# Reading a nanobody interface against a DUF4268 protein

The target was a DUF4268 domain-containing protein from Bacillota, possibly just one domain of it: MFFRKKADEEMLKFFWAWFEQNEEWIIATSKTDRMAVVNAVDEKLSPAFACYHVEIEFQLGYNDGHGEFFFFDLNKRALRKDAEKLASLMPAKLQQNWTFIIEH

The starting binder was a nanobody (VHH): QVKLEESGGGLVQAGRSLRLSCAASEHVPFFFNMGWFRQAPGKERESVAVIRGDDGSTSYADSVKGRFTISRDNAKKTLYLQMNSLKPEDTAVYYCAALLERHNRPVSWGQGTQVTVSS

Here is the predicted structure of the unmutated complex.
Amino acid sequence: MFFRKKADEEMLKFFWAWFEQNEEWIIATSKTDRMAVVNAVDEKLSPAFACYHVEIEFQLGYNDGHGEFFFFDLNKRALRKDAEKLASLMPAKLQQNWTFIIEH
Amino acid sequence: QVKLEESGGGLVQAGRSLRLSCAASEHVPFFFNMGWFRQAPGKERESVAVIRGDDGSTSYADSVKGRFTISRDNAKKTLYLQMNSLKPEDTAVYYCAALLERHNRPVSWGQGTQVTVSS
Repeated sequence: MFFRKKADEEMLKFFWAWFEQNEEWIIATSKTDRMAVVNAVDEKLSPAFACYHVEIEFQLGYNDGHGEFFFFDLNKRALRKDAEKLASLMPAKLQQNWTFIIEH
Repeated sequence: QVKLEESGGGLVQAGRSLRLSCAASEHVPFFFNMGWFRQAPGKERESVAVIRGDDGSTSYADSVKGRFTISRDNAKKTLYLQMNSLKPEDTAVYYCAALLERHNRPVSWGQGTQVTVSS
């Protein structure tokens, strides 16, 4: 099979730019209204994965001065490769405060 | 990888109390919503109680409301279910689960602990 689904790389970069610009809101709001954060993240990130025609599954939080972003690959090899691409595009400044974790 | 382990099950007389614990064996970020579920023989697994990771608010199935209390100890990374006024109908295998924010979708389960309530 020569074709595989691929996330839109420019949209992945746009997502990280948005995340970095809104990091303070993300941290503060996830402590009292995580659904609002999850909805905002979904709005910015899901378009990059439109080719999969599924809801992406993720969770994030910030504890003890460090953030964690869990992305679930749904046991799909192509989606895991795109999650790895998303992780590789994470800005260095964000990596100081956030760990990106790909789960099955 | 998230791993959960239940403990505290056993055989108890109706009307008595039991406390279940759920501990992580590896890193578990407690910003996940967490829940207790149960499965009686011949029945589907059902939600019993949920505690939210953001504000700590709780919800309960109608059949256990007023009798069961879900709580968490963030320092010990342990989830609890206090079960009071137990009835034979509460007999089941009890599971803890880590839940995504959207739909409270379970993404990790424990192996379960048996609770048996005799009359």

The target site combined strand residues, including Q59, G61 and the aromatic F70 and F72, with helical R34, M35 and V38. Target D42, E55 and E57 supplied negative charge. The binder's CDR1 loop lay mainly against the strands, CDR2 met target R34, and CDR3 reached from target F72 to the acidic residues. Numbering is sequential along each chain and follows no antibody scheme.

All structures and outcomes here were computed, so even the plausible ones remain unmeasured. Each candidate was made from the best design so far, the parent, and its substitutions were kept only if it became the new parent.

## 1. F32E and L99I

Binder F32, in CDR1, rested on target Q59, F70 and F72, while L99, in CDR3, grazed target Q59. Predicted affinity was far lower, and no reliable pose emerged. Placing a charge against aromatic rings was the likelier cause.

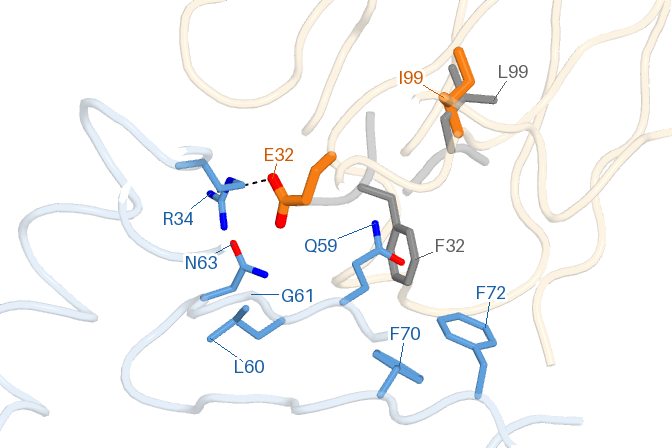
F32E and L99I near target Q59, F70 and F72, with old side chains gray, new ones orange and target residues blue. Dashes in these pictures mark polar contacts in a single prediction; the text counts only contacts that most of the models share.

## 2. F32W and R102Y

This candidate enlarged the ring at 32 and replaced CDR3's R102, which touched target V38, formed a salt bridge with D42 and hydrogen-bonded to the I56 backbone. It was a much poorer predicted binder, with no dependable placement. Tryptophan may have been too bulky, and tyrosine could not supply the salt bridge.

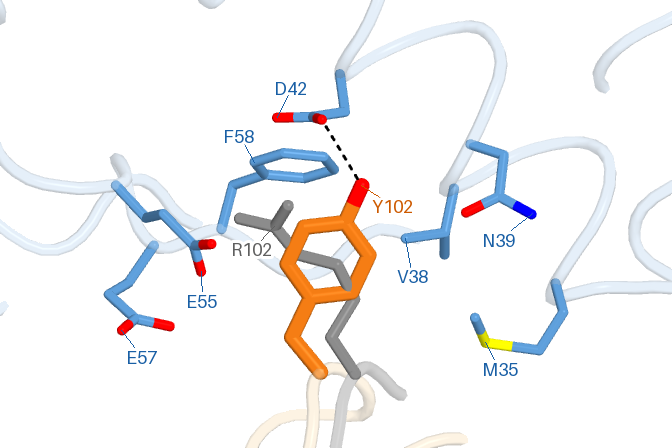
R102Y beside target V38, D42 and E55.

## 3. V28I and F30D

In CDR1, V28 had no lasting target contact and F30 only brushed target N63. The candidate was a better predicted binder and became the parent. I28 still made no steady contact and D30 still only brushed N63, so these contacts did not explain the gain.

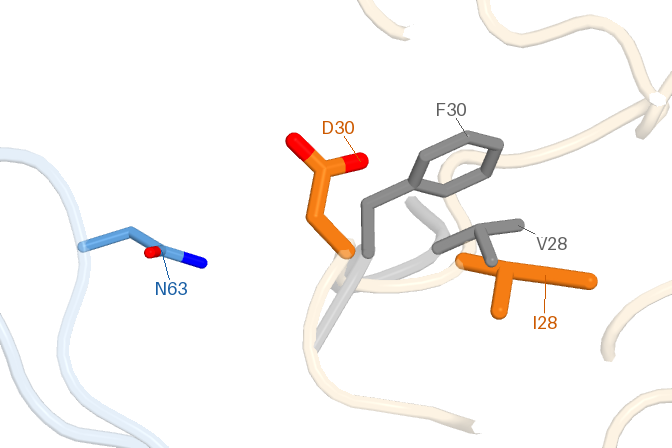
F30D and V28I with target N63.

## 4. F32I and D54T

Binder F32 lay on the target's aromatic pair, F70 and F72, and CDR2's D54 leaned on target R34. The result was expected to be a far weaker binder and could not be placed reliably. Isoleucine is hydrophobic but lacks a flat ring, which suggested that shape mattered at 32.

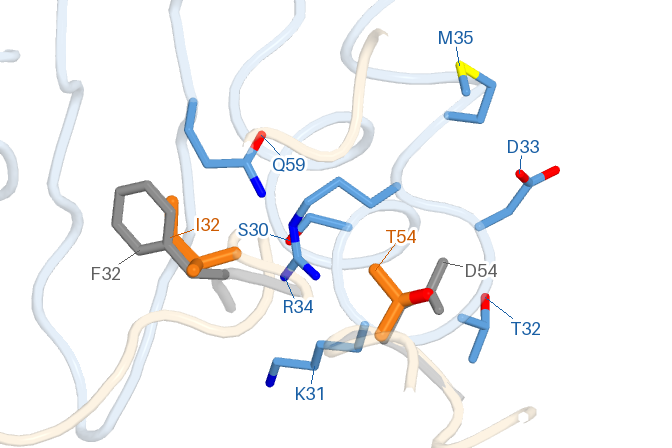
D54T and F32I laid onto the parent's pose, with target T32, R34 and Q59.

## 5. F31L, F32L and R102L

Binder F31 made backbone hydrogen bonds to target R34 and Q59 and covered L60, G61, E68 and F70. Binder F32 met the aromatic pair, and R102 by now bridged to both target D42 and E55. With leucine at all three, predicted affinity was much lower and the pose uncertain. Two rings and a charge disappeared together, so their costs could not be separated.

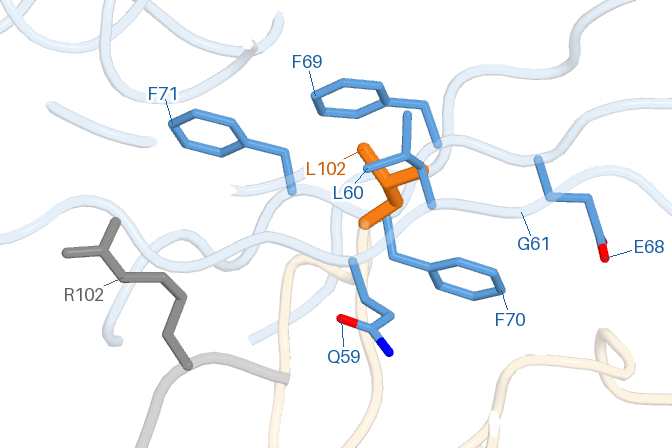
R102L laid onto the parent's pose, with target Q59, E68 and F70.

## 6. G53Q and L100H

CDR2's G53 lightly touched target R34, and CDR3's L100 sat against target E57 and F72. This pair gave a far poorer predicted binder with no trustworthy pose. Polar histidine may have suited the target's ring less well than leucine, or glutamine may have crowded the helix.

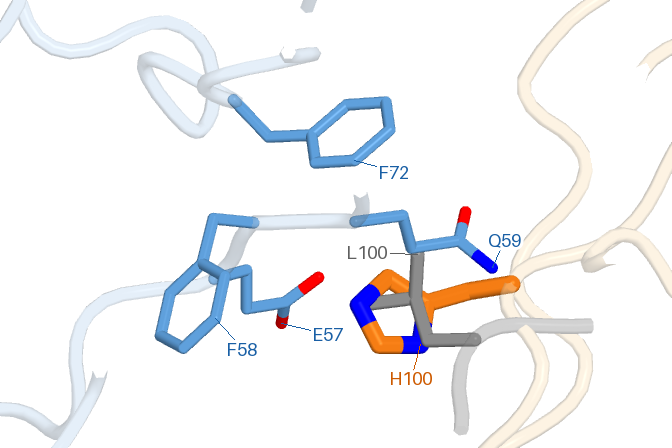
L100H beside target E57, Q59 and F72.

## 7. R52W and L99W

Binder R52, in CDR2, had no persistent target contact, and L99 scarcely reached target Q59. Predicted affinity was far lower, and the complex was unresolved. Lost contacts could hardly account for this; the large tryptophans perhaps disturbed the binder's own loops.

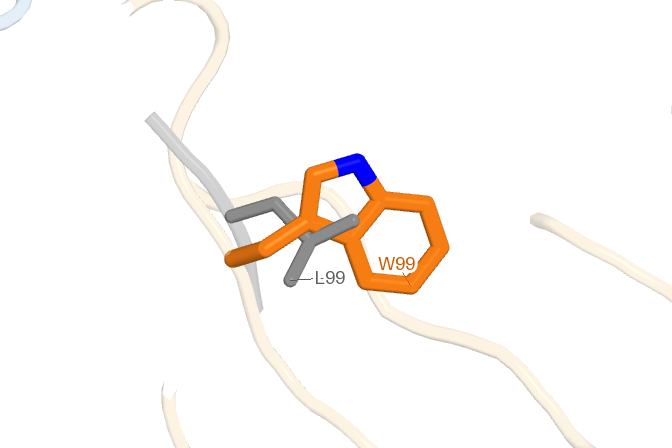
L99W, with no target residue close enough to draw.

## 8. R102K and R105G

Both CDR3 arginines formed salt bridges, R102 with target D42 and E55, and R105 with target E57, against which it also packed. The candidate was expected to be a much weaker binder.

K102 retained its bridges and its contact with target V38, and binder D30 gained a hydrogen bond to target N63. G105, however, lost hold of E57. That pointed to position 105, where glycine removed a charge and probably loosened the loop, although a cost from K102 could not be excluded.

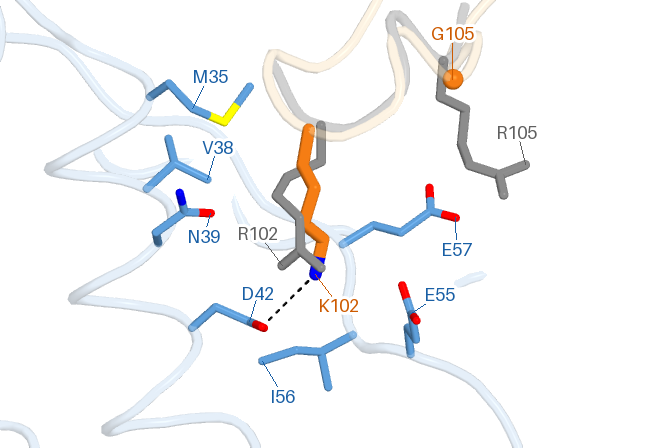
R102K and R105G with target V38, D42, E55 and E57.

## 9. F32G and E101L

Binder F32 covered the aromatic pair, while CDR3's E101 lay along target R34, M35 and V38 and made a backbone hydrogen bond to Q59. A far poorer predicted binder resulted, without a credible pose. Glycine left no side chain to pack, and leucine removed a negative charge that may have complemented target R34.

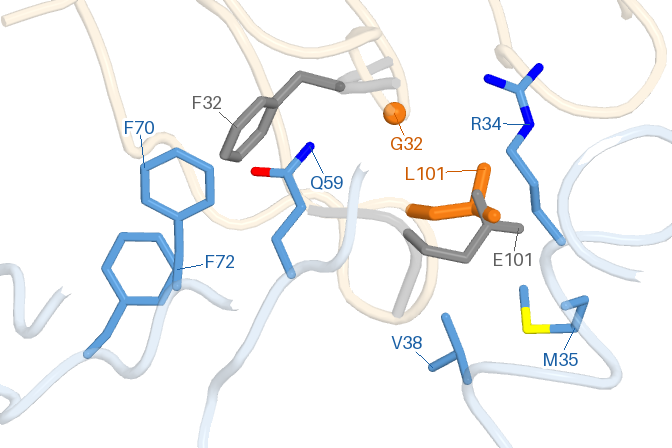
E101L and F32G with target R34, M35, V38, F70 and F72.

## 10. P29S and L100K

CDR1's P29 touched target F70, and binder L100 touched target E57 and F72. Predicted affinity was much lower, with the binding geometry undetermined. Lysine might seem a good partner for E57, but leucine's branched, nonpolar tip probably suited F72 better. Losing proline's rigidity could also have contributed.

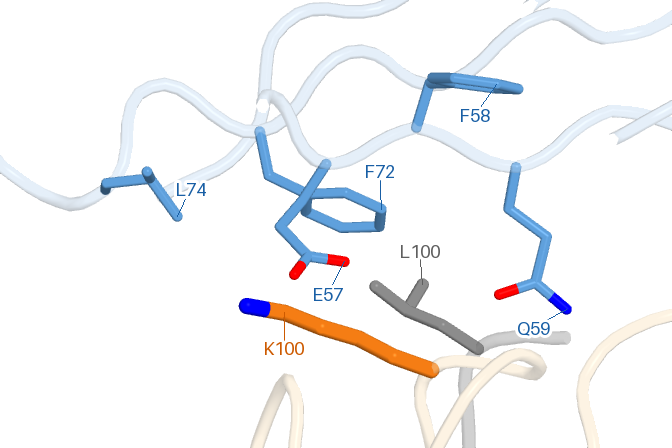
L100K beside target E57, F72 and L74.

## 11. F32V, D54G and L100Y

Binder F32 and L100 both pressed on target F72, and D54 contacted target R34. This combination was expected to be a far weaker binder, and no pose was convincing. Shrinking one of F72's partners while enlarging another may have spoiled the fit around that ring.

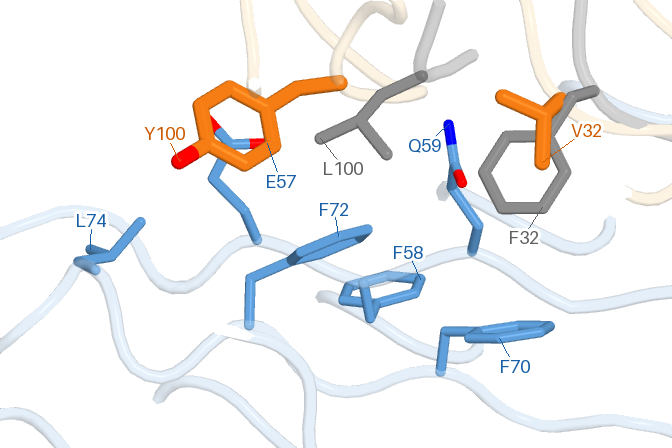
L100Y and F32V with target E57, F70 and F72.

## 12. D30A and R102V

Binder D30 skimmed target N63, whereas R102 lay on target V38 and paired with D42 and E55. The candidate was a much poorer predicted binder and lacked a reliable pose. Valine has neither arginine's reach nor its charge, making R102V the stronger suspect.

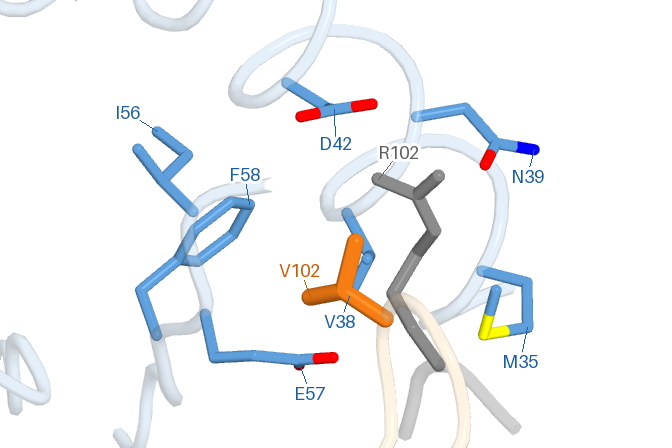
R102V beside target V38, D42 and I56.

## 13. F32I and E101Y

These substitutions replaced the binder's ring on target F70 and F72 and its glutamate along target R34, M35 and V38. Predicted affinity came out far lower, with no secure placement. F32I had also appeared in candidate 4, so this said little about tyrosine at 101.

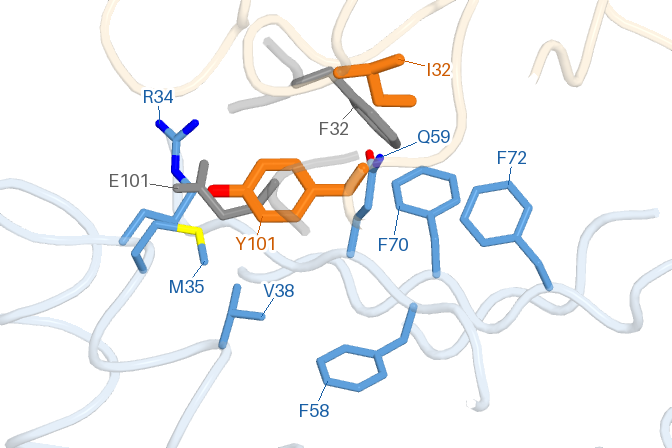
E101Y and F32I with target R34, V38, F70 and F72.

## 14. F31Y and G53R

Binder F31 stretched from target R34 across the strands, and G53 just reached R34. The candidate was expected to be a much weaker binder.

Y31 gained a hydrogen bond to target E68 but lost the backbone bond to R34 and the packing on R34, Q59 and L60. R53 brought a positive charge close to target R34. Binder V2 and H27 gained contacts, while P29, D54 and E101 lost packing on target F70, R34 and M35, respectively. Charge repulsion and a displaced ring were both plausible causes.

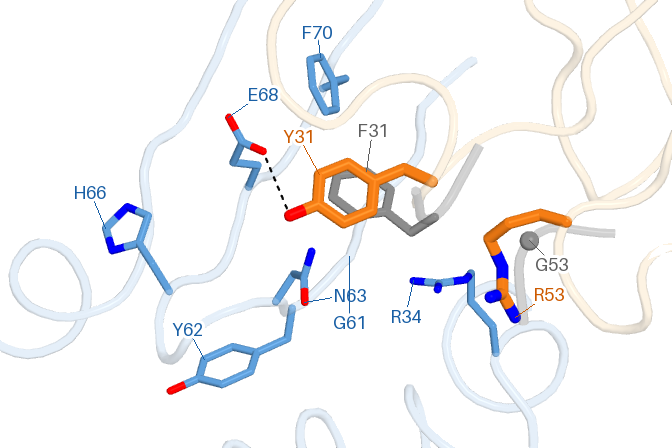
F31Y and G53R with target R34, G61, E68 and F70.

## 15. F32S and L100T

Small polar residues replaced binder F32 and L100, both hydrophobic partners of target F72. Predicted affinity was far lower.

The pose moved, and S32 merely grazed target Q59. T100 kept its packing and hydrogen-bonded to target E57. Binder H103 also bonded to E57, and E101 formed a salt bridge with target R34, but F31 lost its backbone bond to target Q59. The new polar contacts apparently could not repay the loss of aromatic packing.

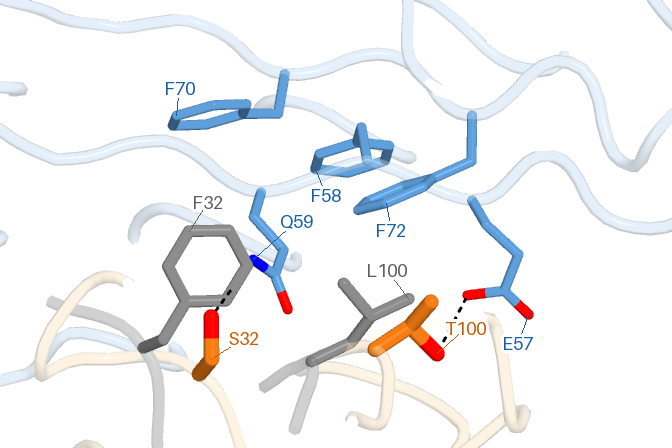
L100T and F32S with target E57, Q59, F70 and F72.

## 16. G53S and D54S

In CDR2, G53 brushed target R34 and D54 packed against it. Predicted affinity was higher, and this candidate became the parent.

S53 hydrogen-bonded to R34, while S54 only skimmed target K31, T32 and R34. Binder R102 added packing on target D42. A small, neutral hydroxyl at 53 probably engaged the target's arginine without the bulk of glutamine or the repulsion of another arginine, though neither serine was tested alone.

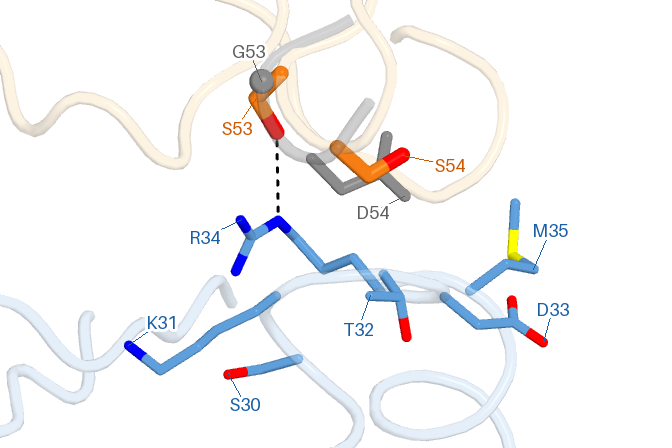
D54S and G53S beside target K31, T32 and R34.

## 17. P29L and P106A

Binder P29 rested on target F70, and CDR3's P106 had no stable target contact. Predicted affinity was essentially unchanged, so the parent stayed.

Neither new residue held a contact. Binder D30 took over the backbone bond to target R34 from F31, whose packing moved off target R34 and Q59 and onto Y62. Binder V2 gained a backbone bond to target E103. Gains and losses seemingly balanced.

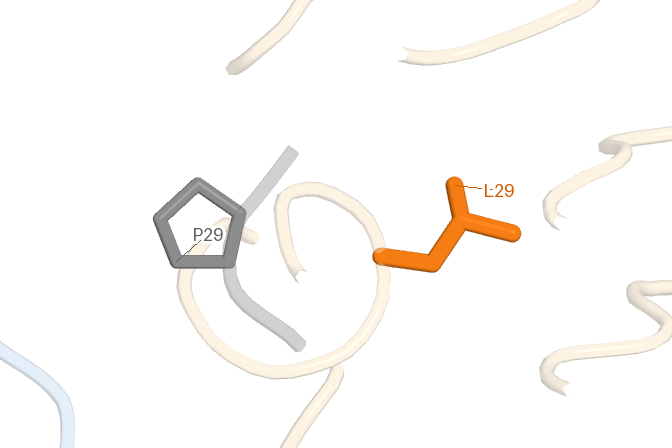
P29L with the old binder laid onto the new pose and no target residue near enough to draw.

## 18. F32V and R102W

Binder F32 still sat on the aromatic pair, and R102 packed on target V38, D42 and E55, bridging to both acids. This was a far poorer predicted binder, with no dependable pose. As before, the likely costs were the ring at 32 and the charge at 102.

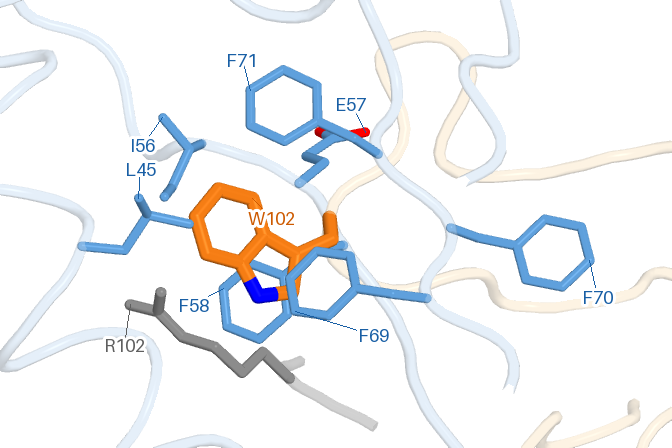
R102W laid onto the parent's pose, with target I56, E57 and F70.

## 19. P29L, F31I and R105K

Binder P29 touched target F70, F31 spanned target R34 and the strands, and R105 formed salt bridges with target E55 and E57. The candidate was expected to be a stronger binder and became the parent.

I31 kept the backbone bonds to target R34 and Q59 and the packing on L60, G61, E68 and F70. K105 retained the bridge to target E57, and L29 made no steady contact. Binder V2 engaged target F70 and E103, and binder H27 settled against target N63. P29L had brought no gain alongside P106A, so the benefit probably involved I31, K105 or the combination. A more compact residue at 31 may have let its neighbors approach the target.

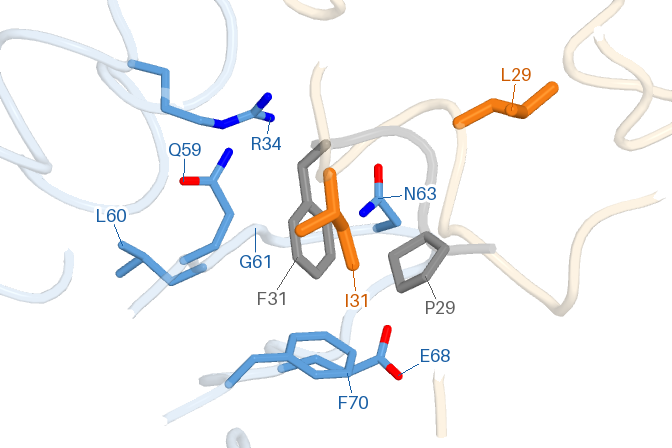
F31I and P29L with target R34, Q59, G61, E68 and F70.

## The final design and what the target favors

Candidate 19 was the best overall: QVKLEESGGGLVQAGRSLRLSCAASEHILDIFNMGWFRQAPGKERESVAVIRSSDGSTSYADSVKGRFTISRDNAKKTLYLQMNSLKPEDTAVYYCAALLERHNKPVSWGQGTQVTVSS

It carried V28I, P29L, F30D, F31I, G53S, D54S and R105K, and was a far better predicted binder than the start, with a confidently modelled interface.

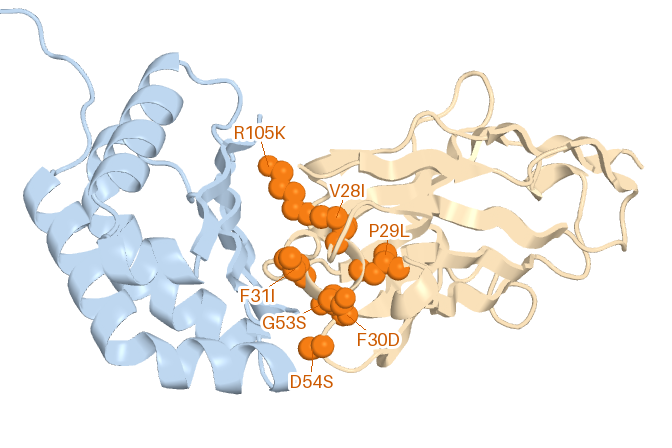
The final complex, with the target pale blue, the binder pale orange and side chains that differ from the start as orange spheres.

The predictions favored hydrophobic cover for target F70 and F72, centered on binder F32 and L100 with support from V107. Every candidate that replaced F32 or L100 had much lower predicted affinity, although each carried other substitutions too. Binder position 31 needed no ring: isoleucine preserved the backbone bonds and much of the strand packing.

Around that center, the predictions favored long, positive side chains facing target D42, E55 and E57, with arginine at binder 102 and lysine or arginine at 105. Near target R34, they favored keeping binder E101 and placing serines at 53 and 54. They argued against a positive or bulky residue at 53, paired tryptophans at 52 and 99, removing the charge at 102 or 105, and trading the packing on the target's aromatic rings for extra polar contacts.